# Editing a minibinder against a viral methyltransferase

The target is a methyltransferase from a viral metagenome, possibly a single domain of it.

Target sequence: MQFTIKCVKDFLAREGFVYTVRGYKMRDDEIFIRGLGKHQRIFVKEIQTKQDLDEFVTCSGFNNTENWWQTILRFCGNNQKWLYLVEKRG

Starting binder: SLLSEIVDEALDELAEENPEFFEKNRDLLKAYVLFHVNEDYEDYDLEADVSSVASHVKDILYDVVGGNDEVAMEEIEEELEEDPEFAALYAELQ

In silico complex, binder last:
Amino acid sequence: MQFTIKCVKDFLAREGFVYTVRGYKMRDDEIFIRGLGKHQRIFVKEIQTKQDLDEFVTCSGFNNTENWWQTILRFCGNNQKWLYLVEKRG
Amino acid sequence: SLLSEIVDEALDELAEENPEFFEKNRDLLKAYVLFHVNEDYEDYDLEADVSSVASHVKDILYDVVGGNDEVAMEEIEEELEEDPEFAALYAELQ
């Protein structure tokens, strides 16, 4: 799992955690993030609608749910959307 | 290197599921994975934990192919243009 979107990577670097959505199911694991070190990835829930993002958006690096949703649609397409929590370890 | 061999094996495995895409993009994807993981495994005992490293490498590749692969490749190519370290890794594979 890698972070290419600046606002998301900046939030993760600053706060030590972030909520992120992928179009691929991933197991809970330890991951390395370039320049930020070791993190833990935890599956949170499936995302079905834009409204499912509302409770997480303030911890996503995005300014609002609409911008986050449009980015998810661009990267995930029609795939099932999977929400993860990524937390810094150590 | 062992890390490069682990990446090659992961690319071969994923190519069985999508041969045209990985055949076309192999060198760029290899450079991309190495660019994102080299620093993290600099002091790591790769021989002791090849399976875990291979899993992490495959997770990076699944970020590319587990969604809109055209968008993923556009972002990777943009990063290639912007980062001279990434460009150097890619050039070494050419």

Every structure and binding outcome here is predicted by computation, and none has been measured.

## 1. N68D and E75D

The binder's Asn68 makes a backbone hydrogen bond with the target's Phe75, while its Glu75 packs on that ring and forms a salt bridge with the target's Arg74. Do N68D and E75D give the target a stronger partner than the starting design, our first template?

No, a far weaker one is predicted, with no reliable bound structure. The shorter Asp75 may struggle to reach the arginine, though either edit could be responsible.

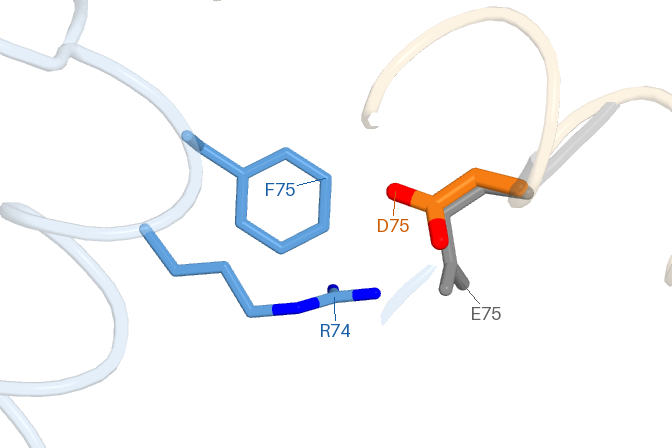
E75D overlaid on the template's pose near the target's Arg74 and Phe75, with the old side chain gray, the new one orange and target residues blue. Each close-up shows one of several predicted models, with close polar atoms joined by dashes; the discussion ignores those that don't recur across predictions.

## 2. H36Y and H56W

The binder's His36 packs against and hydrogen-bonds to the target's Gln2, and His56 rests on the target's Phe32. Is the binder worse after H36Y and H56W?

No, predicted binding is about the same, and the template stays. Tyr36 packs on the target's Gln2 and Arg34 but loses the hydrogen bond, while Trp56 adds one to the backbone of Phe32. Binder Tyr44 also replaces Asp40 against that ring. Gains and losses may cancel.

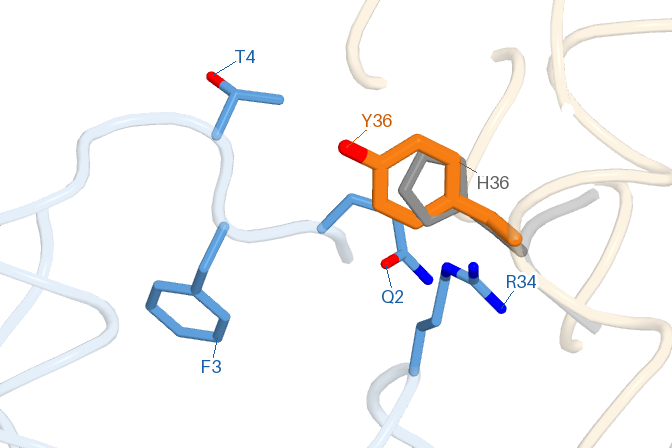
H36Y beside the target's Gln2, Phe3, Thr4 and Arg34.

## 3. H56V and E85Q

His56 lies against the target's Phe32, and the binder's Glu85 forms a salt bridge with the target's Arg34. Does the variant with H56V and E85Q bind less well than the template?

Yes, far less well in the prediction, which finds no convincing pose. Valine offers less reach and glutamine lacks the charge, so either could loosen the hold.

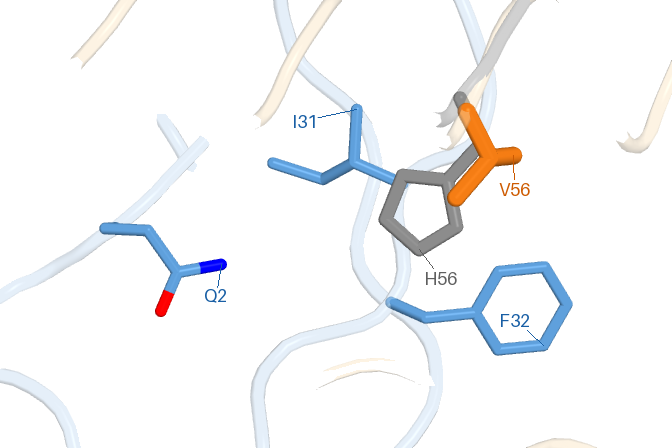
H56V near the target's Gln2, Ile31 and Phe32.

## 4. F35W, D59S, D63L and G66Y

The binder's Phe35 packs on the target's Arg34, and its backbone bonds to that residue, as Gly66's does to the target's Asn79. Asp59 pairs with the target's Arg41, close to the like-charged Asp29. Asp63 pairs with the target's Arg22 and hydrogen-bonds to the backbone of Gln2. Do F35W, D59S, D63L and G66Y improve binding?

No, predicted binding is much worse, and the complex becomes uncertain. Stripping away acids that face arginines is a plausible cause, as is the added bulk.

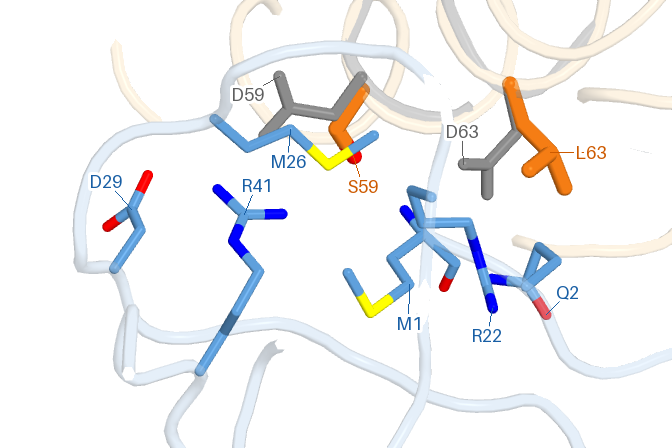
D63L and D59S overlaid on the template's pose near the target's Gln2, Arg22, Asp29 and Arg41.

## 5. Y41L, G67Q, V71W and E85W

The binder's Tyr41 packs on the target's Phe32, Gly67 grazes its Phe75, Cys76 and Asn79, Val71 sits against its Arg74 and Phe75, and Glu85 pairs with its Arg34. Would skipping Y41L, G67Q, V71W and E85W mean missing a better binder?

No, expected binding falls steeply, leaving no trustworthy pose. Larger side chains at 67 and 71 may crowd the target's helix, and Trp85 cannot form a salt bridge.

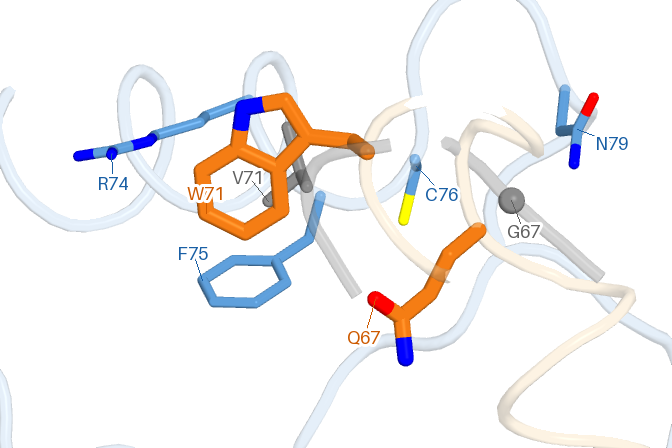
V71W and G67Q near the target's Arg74, Phe75, Cys76 and Asn79.

## 6. F35S and E39Q

Both positions serve the target's Arg34: Phe35 through packing and a backbone hydrogen bond, Glu39 through a salt bridge. Imagine the template with only F35S and E39Q. How would its affinity compare?

Predicted affinity is far lower, with no dependable placement. Arginine suits both a flat ring and a nearby negative charge, and losing these together probably weakens this patch.

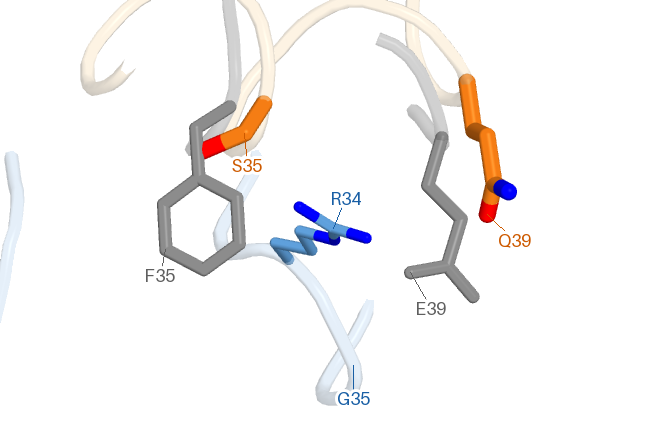
F35S and E39Q beside the target's Arg34 and Gly35.

## 7. S1G and H56Q

The binder's Ser1 has no steady contact with the target, while His56 packs on the target's Phe32. Do S1G and H56Q make a stronger partner?

Yes, a stronger one is predicted, and it becomes the template. Gln56 keeps the packing and adds a hydrogen bond to the backbone of Phe32. A flexible amide suits the exposed backbone of a strand. Since Gly1 makes no steady contact, Gln56 is the likelier contributor, though it is not tested alone.

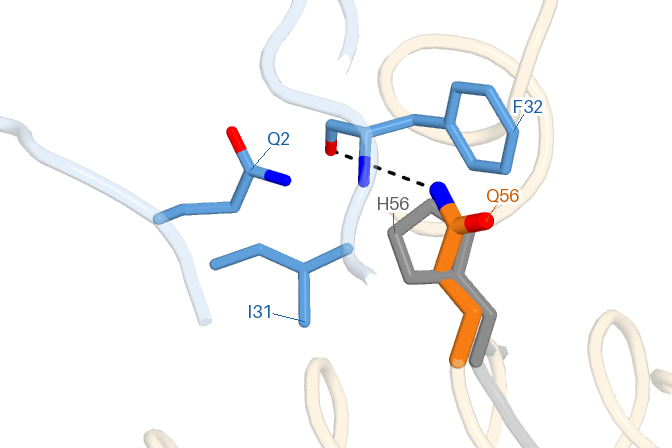
H56Q near the target's Gln2, Ile31 and Phe32.

## 8. F35A and D63Q

Phe35 lies along the target's Arg34, and Asp63 holds the target's Arg22 and Gln2 backbone. Is the binder worse after F35A and D63Q?

Yes, much worse by prediction, with no clear bound arrangement. Alanine gives up the ring and glutamine the charge, which may undermine separate anchors at once.

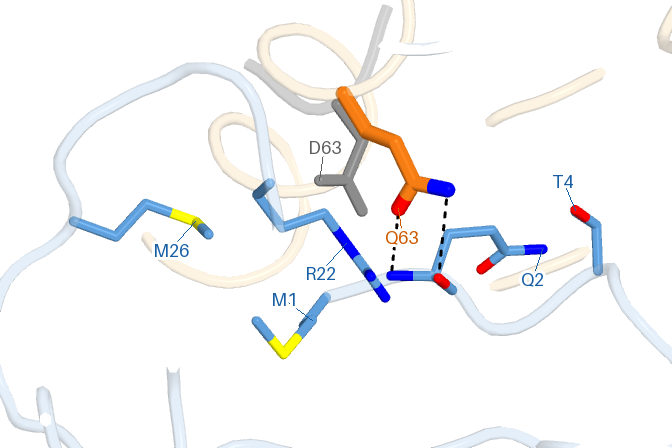
D63Q near the target's Met1, Gln2 and Arg22.

## 9. E39Y and Y41W

In the current template, Glu39 packs on the target's Arg34, and Tyr41 has no steady target contact. Does the variant with E39Y and Y41W bind less well?

No, it is modelled to bind about as well, so the template stands. Tyr39 packs on the target's Phe32 instead, and Trp41 stays out of steady contact. This looks like an even trade and suggests that the charge at 39 is dispensable here.

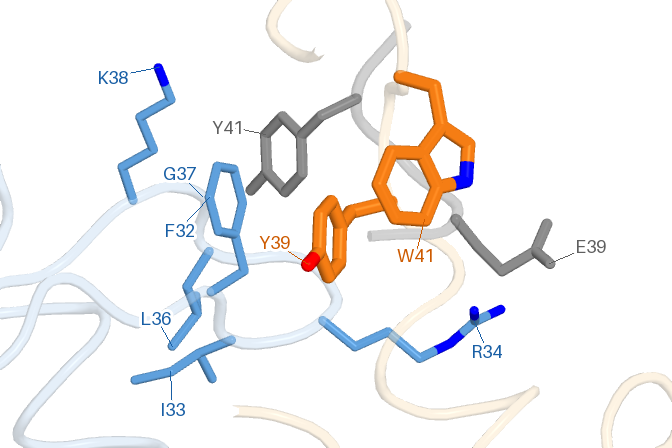
E39Y and Y41W near the target's Phe32, Arg34 and Lys38.

## 10. D40I and Y41F

The binder's Asp40 only brushes the target's Arg34, and Tyr41 holds nothing steadily. Do D40I and Y41F improve binding?

Yes, predicted binding improves, and both edits enter the template. Ile40 packs on the target's Phe32, as does binder Glu39 now, while Phe41 makes no steady contact. A hydrophobic side chain probably covers that ring better than an acid, although an indirect effect of Y41F remains possible.

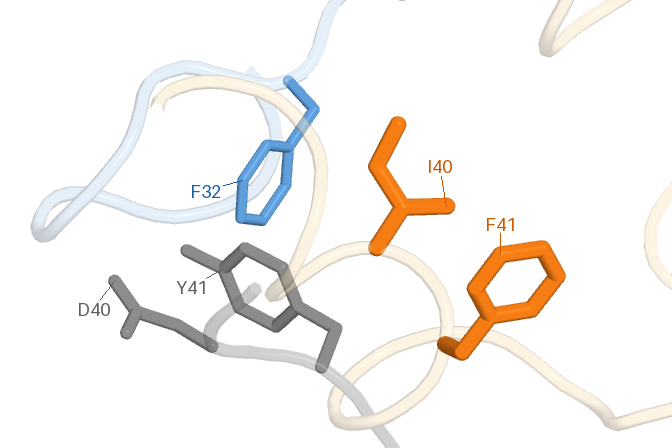
D40I and Y41F near the target's Phe32, with the old binder overlaid on the new pose.

## 11. H36Y, I40D, Q56A and V71S

His36 bonds to the target's Gln2, and Ile40 covers its Phe32. Gln56 packs on the target's Ile31 and bonds to the Phe32 backbone, while Val71 meets the target's Arg74 and Phe75. Would discarding H36Y, I40D, Q56A and V71S cost us a better binder?

No, computed binding drops sharply, and no credible pose emerges. The edits at 40 and 56 remove the recently gained hold around Phe32, a likely cause, though the others may contribute.

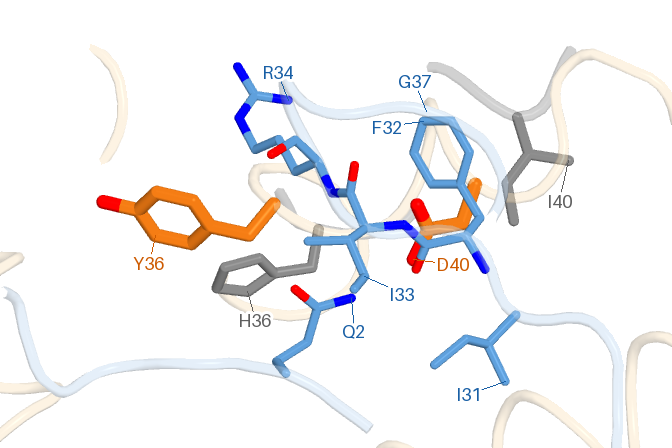
I40D and H36Y overlaid on the template's pose near the target's Gln2, Phe32 and Arg34.

## 12. D63N and G66L

Asp63 engages the target's Arg22 and Gln2, and Gly66's backbone bonds to the target's Asn79. With just D63N and G66L, how would affinity compare with the template's?

It is predicted to be much lower, with the binder's position unresolved. Asparagine keeps aspartate's shape without its charge, hinting that the salt bridge matters. Leucine may also be too large where glycine allows a close approach.

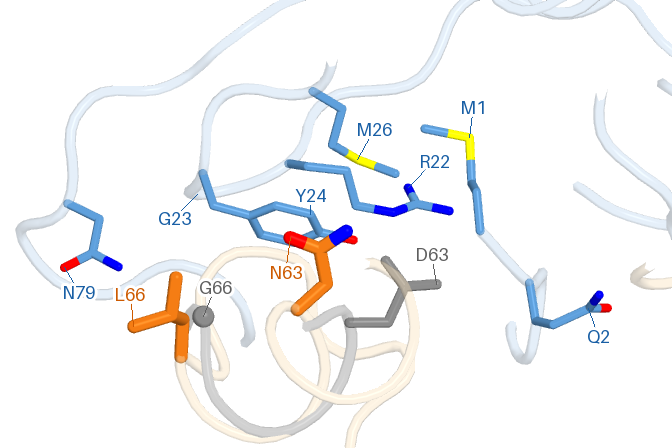
D63N and G66L overlaid on the template's pose near the target's Gln2, Arg22, Tyr24 and Asn79.

## 13. F35Y and Q56P

Phe35 rests on the target's Arg34, and Gln56 contacts the target's Ile31 and Phe32. Do F35Y and Q56P give the target a stronger partner?

No, the prediction is a far weaker partner without a settled pose. Proline is the natural suspect, since it removes the hydrogen-bonding amide and tends to disrupt helices such as this one.

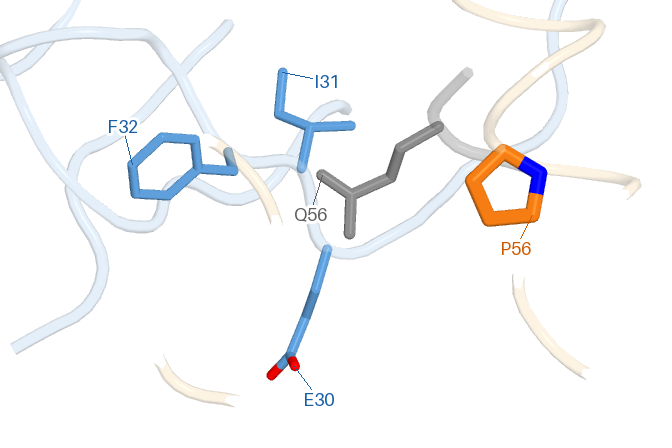
Q56P beside the target's Glu30, Ile31 and Phe32.

## 14. D43E, Q56N, D59N and D63V

The binder's Asp43 lightly touches the target's Phe32 and Lys38, and Gln56 bonds to the Phe32 backbone. Asp59 and Asp63 pair with the target's Arg41 and Arg22, respectively. Is the binder worse after D43E, Q56N, D59N and D63V?

Yes, it is expected to be far worse, and no reliable complex appears. Neither salt bridge can survive, and Asn56 may be too short to reach the backbone.

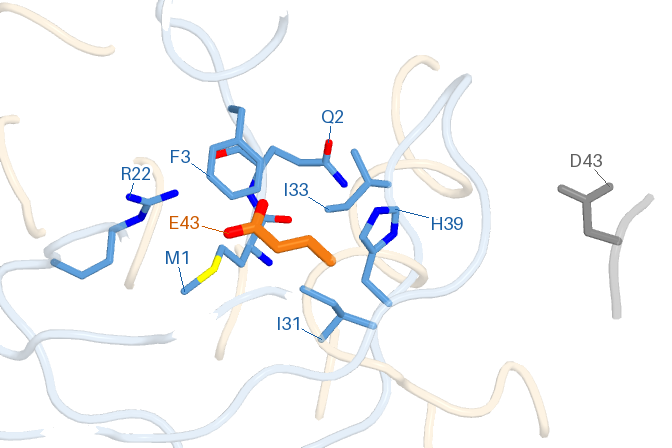
D43E overlaid on the template's pose, with the target's Gln2, Arg22, Ile31 and Ile33 among the residues drawn.

## 15. F35Y, F41A, V71A and E75Q

Phe35 packs on and bonds to the target's Arg34, while Phe41 has no steady contact. Val71 and Glu75 both meet the target's Arg74 and Phe75, with Glu75 supplying a salt bridge. Does the variant with F35Y, F41A, V71A and E75Q bind less well?

No, it is predicted to bind better and becomes the template. Tyr35 and Ala71 preserve the old contacts, Ala41 stays clear, and Gln75 keeps the packing without the salt bridge. Elsewhere, binder Tyr32 and Glu79 gain packing on the target's Thr4, and Tyr44 bonds to its Glu30, while Glu39 loses its contacts.

Smaller side chains may let the binder settle differently, but no single edit can take the credit. The tolerance for Tyr35 does strengthen the case against proline in step 13.

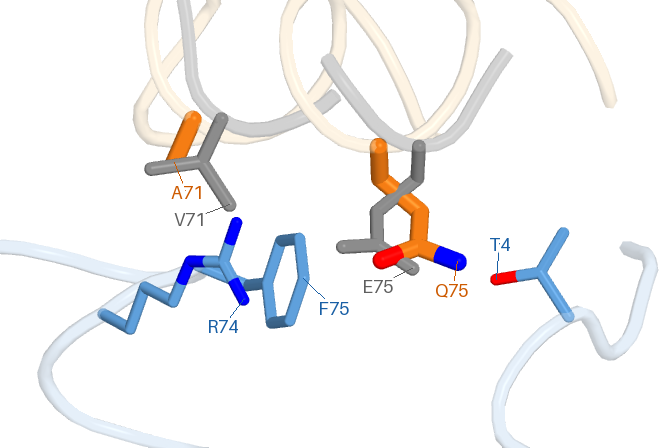
E75Q and V71A near the target's Thr4, Arg74 and Phe75.

## 16. H36Q, D43L, Y62G and A72V

His36 bonds to the target's Gln2, and Asp43 now packs on its Phe32 and Lys38, with a backbone hydrogen bond to the lysine. Tyr62 lies on the target's Tyr24, and Ala72 grazes its Phe75. Do H36Q, D43L, Y62G and A72V improve binding?

No, modelled binding is much worse. Gln36 and Leu43 still pack but lose those hydrogen bonds, Gly62 scarcely reaches Tyr24, and Val72 adds little. Binder Tyr32 and Tyr44 also lose packing on the target's Thr4 and Phe32. A new backbone bond from Asp59 to the target's Met1 apparently cannot compensate.

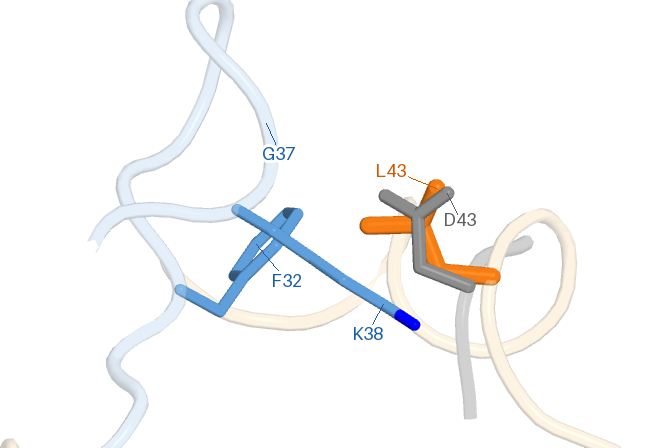
D43L beside the target's Phe32, Gly37 and Lys38.

## 17. Q56F and A71V

Gln56 packs on the target's Ile31 and bonds to its Phe32 backbone, while Ala71 sits against its Arg74 and Phe75. Would passing over Q56F and A71V mean missing a better binder?

No, predicted binding declines greatly. Phe56 packs on the target's Glu30, Ile31 and Phe32, but its side chain cannot hydrogen-bond, unlike the similarly bulky tryptophan tolerated in step 2. Val71 retains its packing, yet binder Asn68 loses contacts with Arg74 and Phe75, and Tyr32 leaves the target's Thr4. Binder Glu39 regains a bond to the target's Gly35 backbone. Valine served in earlier templates, so the lost bond at 56 is the more tempting explanation, though unproven.

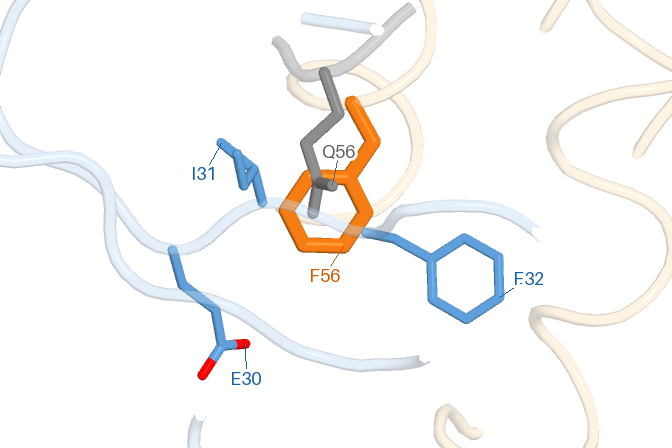
Q56F beside the target's Glu30, Ile31 and Phe32.

## 18. N38E, S55Q, D63Q and A72L

The binder's Asn38 and Ser55 hydrogen-bond to the target's Arg34 and Arg27, respectively. Asp63 holds the target's Arg22 and Gln2, and Ala72 skims its Phe75. How would affinity compare after N38E, S55Q, D63Q and A72L?

Computed affinity is far lower, with no convincing pose. Every variant lacking Asp63 fares this way, which suggests that its charge matters, although other edits always accompany its removal.

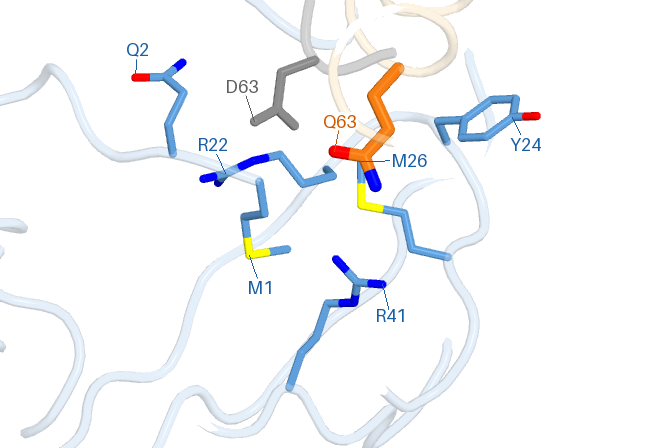
D63Q overlaid on the template's pose near the target's Gln2, Arg22 and Arg41.

## The resulting design

The best design comes from step 15 and carries S1G, F35Y, D40I, Y41A, H56Q, V71A and E75Q relative to the start. Its modelled interface is confident, and it is predicted to bind far better than the starting binder.

Final sequence: GLLSEIVDEALDELAEENPEFFEKNRDLLKAYVLYHVNEIAEDYDLEADVSSVASQVKDILYDVVGGNDEAAMEQIEEELEEDPEFAALYAELQ

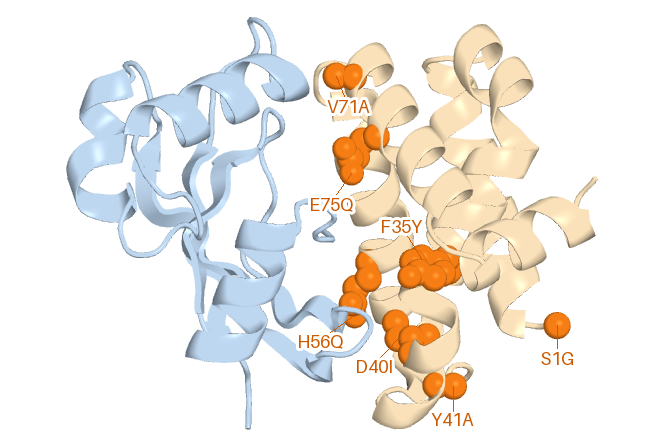
The final complex, with the target pale blue, the binder pale orange and side chains that differ from the start as orange spheres.

## What this target wants

The predictions favor acids facing the target's arginines: binder Asp63 at Arg22, Asp59 at Arg41, Glu74 at Arg74 and Glu85 at Arg34. The acids at binder positions 39 and 75 appear less necessary.

Around the target's Phe32, they favor hydrophobic cover from Ile40, supported by Asp43 and Tyr44, and a side chain at 56 that can hydrogen-bond to the backbone, with glutamine the best seen. Elsewhere, the favored binder has phenylalanine or tyrosine at 35 against the target's Arg34, His36 bonding to its Gln2, and Tyr62 on its Tyr24. Near the target's Phe75, it keeps Gly66, Gly67 and Asn68, with a small hydrophobic residue at 71.

The predictions argue against neutralizing Asp63, removing the ring at 35, placing short or purely hydrophobic side chains at 56, and adding bulk at 66, 67 or 71. Because every step combines edits, these preferences remain inferences from recurring patterns.